Nanobody substitutions against a Microbacterium DUF1833 protein

The target is a DUF1833 domain-containing protein from Microbacterium: MSDTSFIYQVNGSGFANLIRTPSSYEANIRRLVFLLREPDRSTLSLMPLTDGRTIHDVTFDTLPTTFLQAAGTATAMTVELRRVDEDGEERLYTLGHAGSRAETPDVRIEFFGGTRSTLVYPPEVFDVEEAGDIFVHYFHTLTVPEQYTLREFALA

The starting nanobody, numbered sequentially along its chain: QVQLVESGGGLVQAGGSLKVSCAASGRTLSNYIVAWFRQAPGKEREFVSGIDPNGKAYYADSVKGRFTISRDNTKNTVSLQMDSLKPEDTAVYYCAADKVGIFRISDENFYDYWGQGTQVTVSS

All structures and binding outcomes here are computed, not measured.

Step 1. Is Y59F+I102V+D107E in the binder harmful or helpful to the complex?

Prediction: Very harmful. In the starting design, I102 rests against target T43, Q69 and A71, D107 hydrogen-bonds to target T118, and Y59 only grazes target A156. Shortening 102 or lengthening 107 may spoil the fit, but the variant cannot be placed reliably on the target.

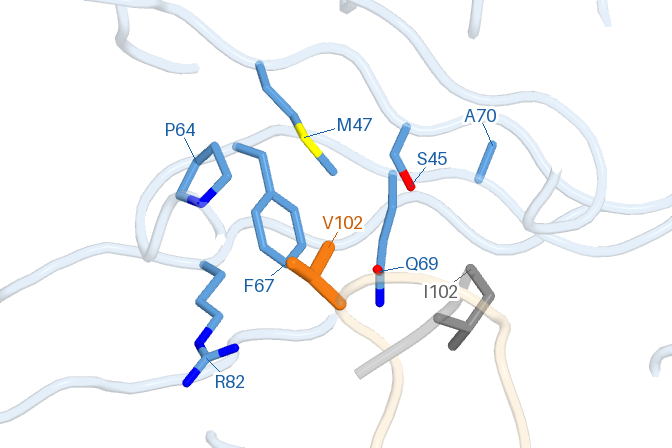
I102V overlaid on the earlier pose, with the old side chain gray, the new one orange, and target residues including F67, Q69 and R82 blue. Each close-up shows one of several predicted models, with close polar atoms joined by dashes; the discussion ignores those that don't recur across predictions.

Step 2. May I ask whether N31T+F103I+D112E is bad news for binding?

Prediction: Yes, very bad news, and no dependable pose emerges. Beforehand, N31 touches target F60, D112 pairs with target R116, and F103 lies against target L63, F67 and R82. Isoleucine may be unable to replace that broad aromatic surface.

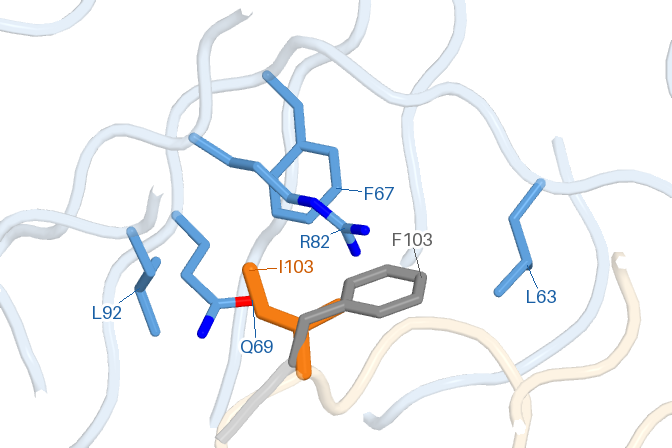
F103I with target L63, F67, Q69 and R82.

Step 3. Does the N54R+R104L+F110G variant lose affinity for the target?

Prediction: Yes, a large loss is expected, with the pose uncertain. The substitutions remove side chains that hydrogen-bond to the target backbone (N54), pair with target E80 (R104) and cover target A71, F111 and T118 (F110). Any of these losses could matter.

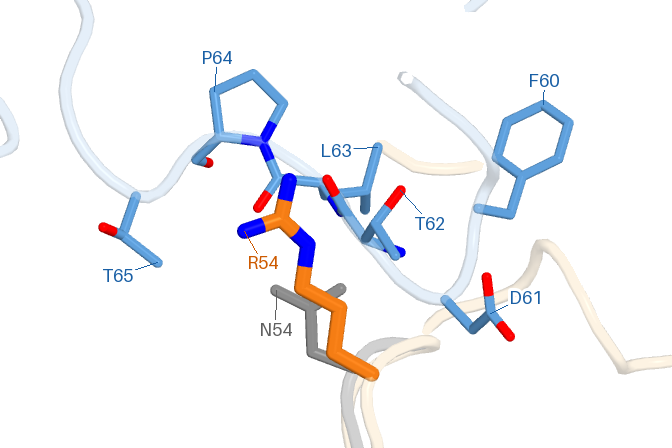
N54R overlaid on the earlier pose, near target D61, T62 and L63.

Step 4. Might D52E+F110V+D112E be expected to bind more poorly?

Prediction: No, it should bind better, and it becomes the running best. D52 hardly reaches target R82, whereas the longer E52 forms a salt bridge. V110 gives up the ring's packing but gains a backbone hydrogen bond to target R116. E112 keeps the salt bridge to that arginine and adds packing, and binder D98 now pairs with it too. Better engagement of both arginines plausibly outweighs lost contacts with target L63.

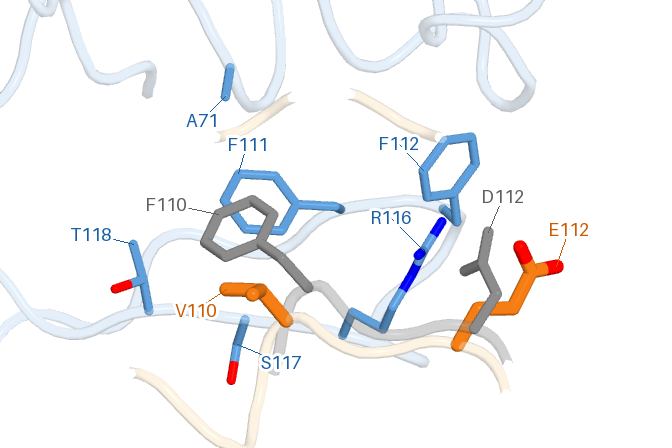
F110V+D112E with target A71, F111 and R116.

Step 5. S30G+N109D+E112D: good idea or bad idea for binding?

Prediction: Bad idea; computed binding drops. Position 30 has no steady contact either way. D109 turns a marginal position into a salt bridge with target R108, and D112 still holds target R116. Binder V100 loses touch with target N11, but the contacts do not clearly explain the decline.

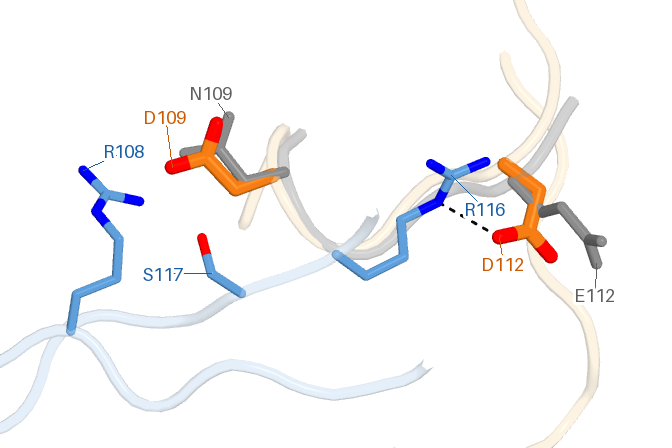
N109D+E112D with target R108, R116 and S117.

Step 6. Is Y58H+V100S harmful or helpful to the complex?

Prediction: Helpful, and both substitutions carry forward. H58 stays against target L155 but loses tyrosine's hydrogen bond to target R82. S100 trades packing on target N11 and T43 for backbone hydrogen bonds with target G12 and T43. The smaller serine may let the CDR3 backbone settle closer.

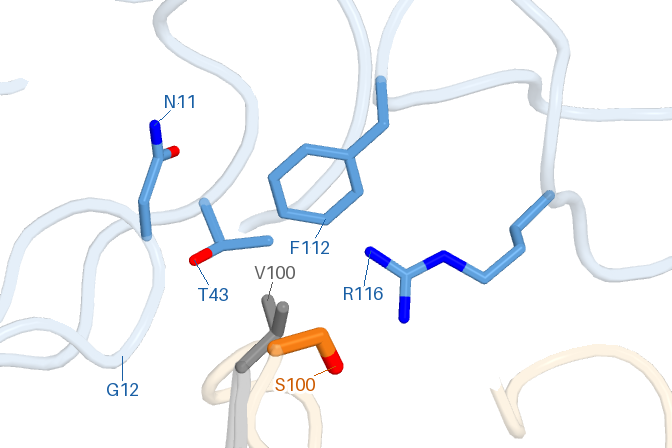
V100S with target N11, G12, T43 and F112.

Step 7. May I ask whether H58F+I105V+S106D is bad news for binding?

Prediction: Yes, modelled binding is far weaker. Positions 58 and 105 both stop packing against target L155, and D106 loses serine's hydrogen bond to the backbone of target A154. Binder F47 and I102 also shed contacts. A looser hold on the target's C-terminal tail is a likely cause.

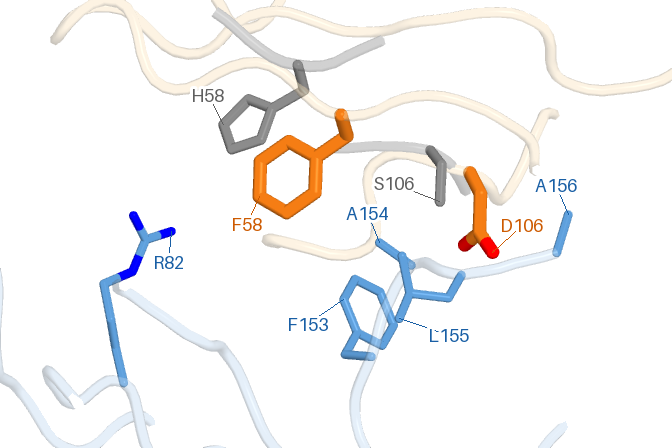
H58F+S106D with target R82, F153, A154 and L155.

Step 8. Does the E52D+I102F variant lose affinity for the target?

Prediction: Yes, predicted affinity falls sharply. D52 keeps the salt bridge to target R82 but sits near the like charge of target E90. F102 leaves target T43 and spreads onto target T78, E80 and T118. The ring may be too bulky for this site, though the contacts alone do not account for so large a drop.

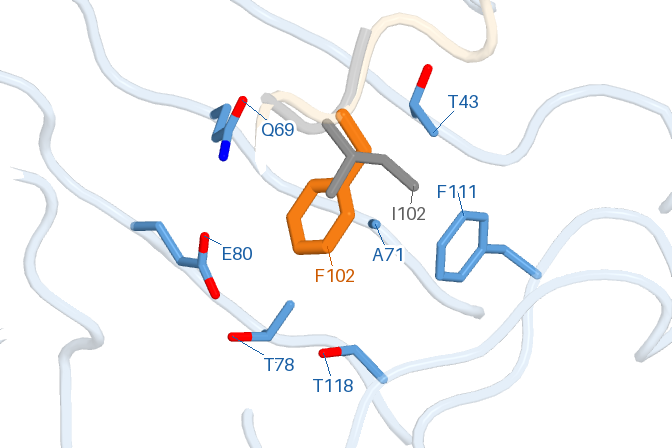
I102F with target T43, Q69, A71, E80 and F111.

Step 9. Might Y59G+G101S be expected to bind more poorly?

Prediction: No, binding should be similar, and the running best stands. Position 59 only brushes target A156 either way. S101 shifts its backbone hydrogen bond from target S45 to T43 and meets target F112, while binder S100 loses its contacts. The gains and losses seem to cancel.

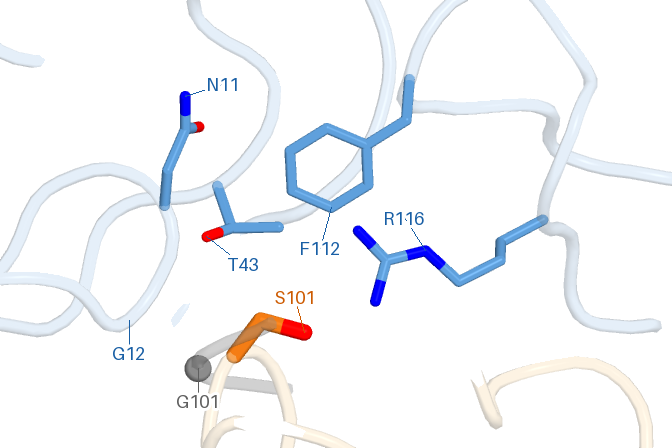
G101S with target G12, T43 and F112.

Step 10. N54Q+R104E: good idea or bad idea for binding?

Prediction: Bad idea; computed binding drops steeply, leaving no trustworthy pose. In the running best, N54 touches target D61, while R104 pairs with target E80 and hydrogen-bonds to target T94 and T118. Reversing its charge probably turns attraction into repulsion.

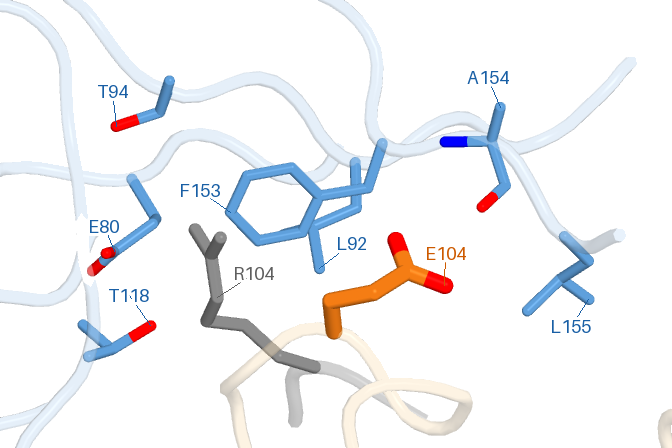
R104E with target E80, T94, T118 and F153.

Step 11. Is I33P+H58Y+N109Y harmful or helpful to the complex?

Prediction: Helpful, and all three join the running best. The restored Y58 regains its hydrogen bond to target R82 and covers target A156 as well as L155. Position 109 goes from a glancing contact to a backbone-to-backbone hydrogen bond with target S117. Position 33 has no steady contact before or after. The new bonds may outweigh losses at binder N54, D98 and S100, but no single substitution can take the credit.

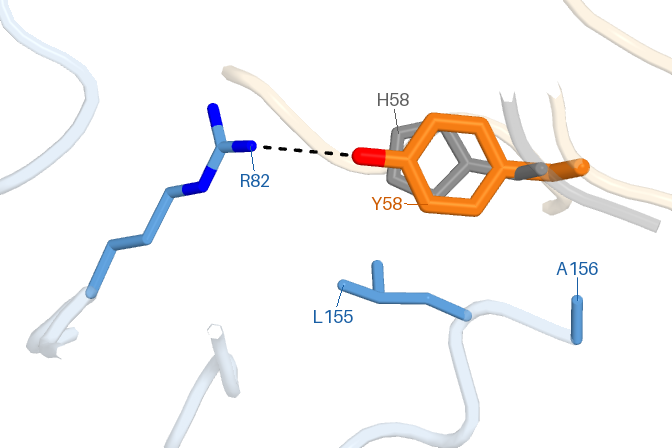
H58Y with target R82, L155 and A156.

Step 12. May I ask whether N31M+E52W+Y111G is bad news for binding?

Prediction: Yes, very bad news, with no reliable placement on the target. Beforehand, N31 meets target F60, E52 pairs with target R82, and Y111 skims target R116. A bulky, neutral tryptophan cannot keep the salt bridge, and glycine may loosen CDR3.

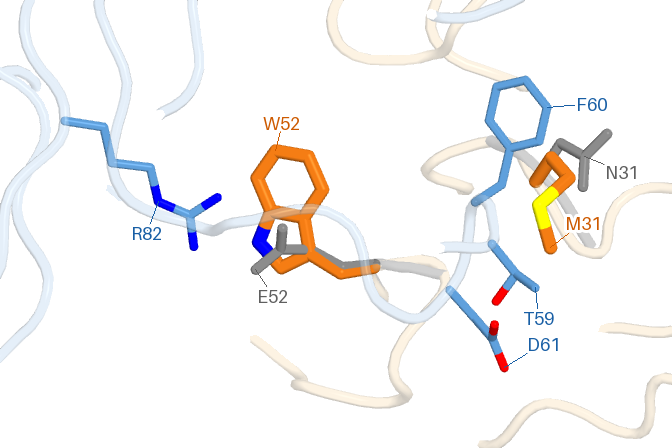
N31M+E52W overlaid on the earlier pose, near target F60, D61 and R82.

Step 13. Does the E52S+D107K+V110N variant lose affinity for the target?

Prediction: Yes, a large loss is expected, and the pose is unresolved. V110 makes only light contact, but E52 pairs with target R82, and D107 hydrogen-bonds to target T118 while resting on target F153. Removing both acids is a plausible cause.

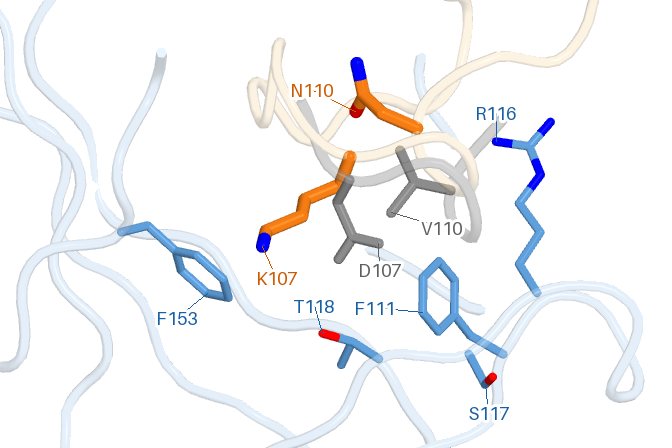
D107K+V110N with target R116, T118 and F153.

Step 14. Might N31I+I105E+Y111K be expected to bind more poorly?

Prediction: Yes, much poorer binding is expected. In the running best, N31 touches target F60, I105 leans on target L155, and Y111 grazes target R116. An acid beside leucine and a lysine near arginine could both be costly, though no firm pose is available to check this.

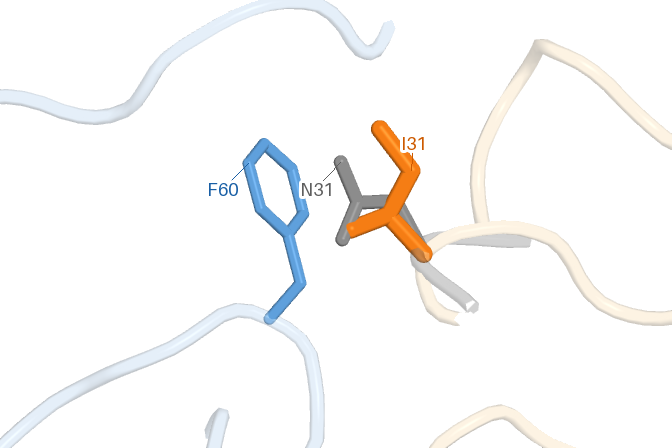
N31I overlaid on the earlier pose, beside target F60.

Step 15. I102K+E112W: good idea or bad idea for binding?

Prediction: Bad idea; modelled binding falls far, with no settled pose. I102 fits among target T43, Q69, A71 and F111, where lysine would probably bury a charge. W112 also lacks the carboxylate that pairs E112 with target R116.

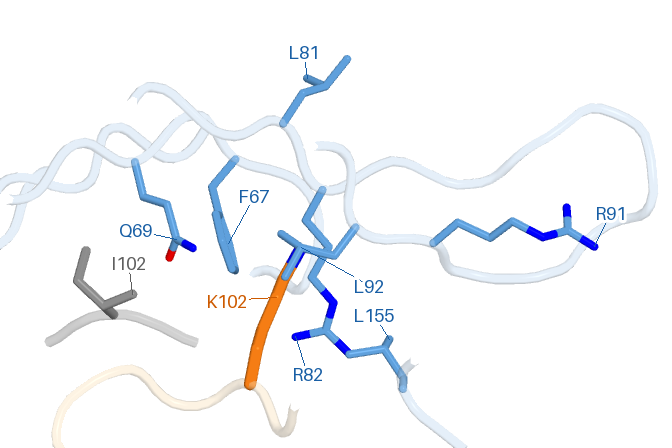
I102K overlaid on the earlier pose, near target F67, Q69 and R82.

The overall best comes from step 11. It carries I33P+D52E+V100S+N109Y+F110V+D112E and is predicted to bind far better than the start, with a confidently modelled interface.

Its sequence: QVQLVESGGGLVQAGGSLKVSCAASGRTLSNYPVAWFRQAPGKEREFVSGIEPNGKAYYADSVKGRFTISRDNTKNTVSLQMDSLKPEDTAVYYCAADKSGIFRISDEYVYEYWGQGTQVTVSS

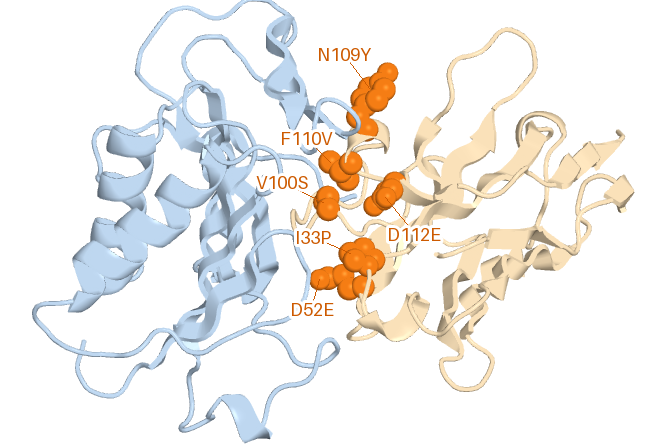
The final complex, with the target pale blue, the binder pale orange, and side chains that differ from the start as orange spheres.

What does this target want from a binder? Since substitutions always come in groups here, individual preferences are inferences. The predictions favor a hydrophobic CDR3 center: I102 against target A71 and F111, aromatic F103 against target F67 and R82, and I105 against target L155. Around it they favor complementary charges, with E52, R104 and E112 facing target R82, E80 and R116 respectively. Y58, S106 and D107 supply hydrogen bonds to target R82, A154 and T118, while a small S100 and Y109 bond through their backbones.

The predictions disfavor combinations that remove or reverse those charges, replace I102, F103 or I105, or release the target's tail. Even conservative swaps at these positions appear in variants expected to bind much more weakly.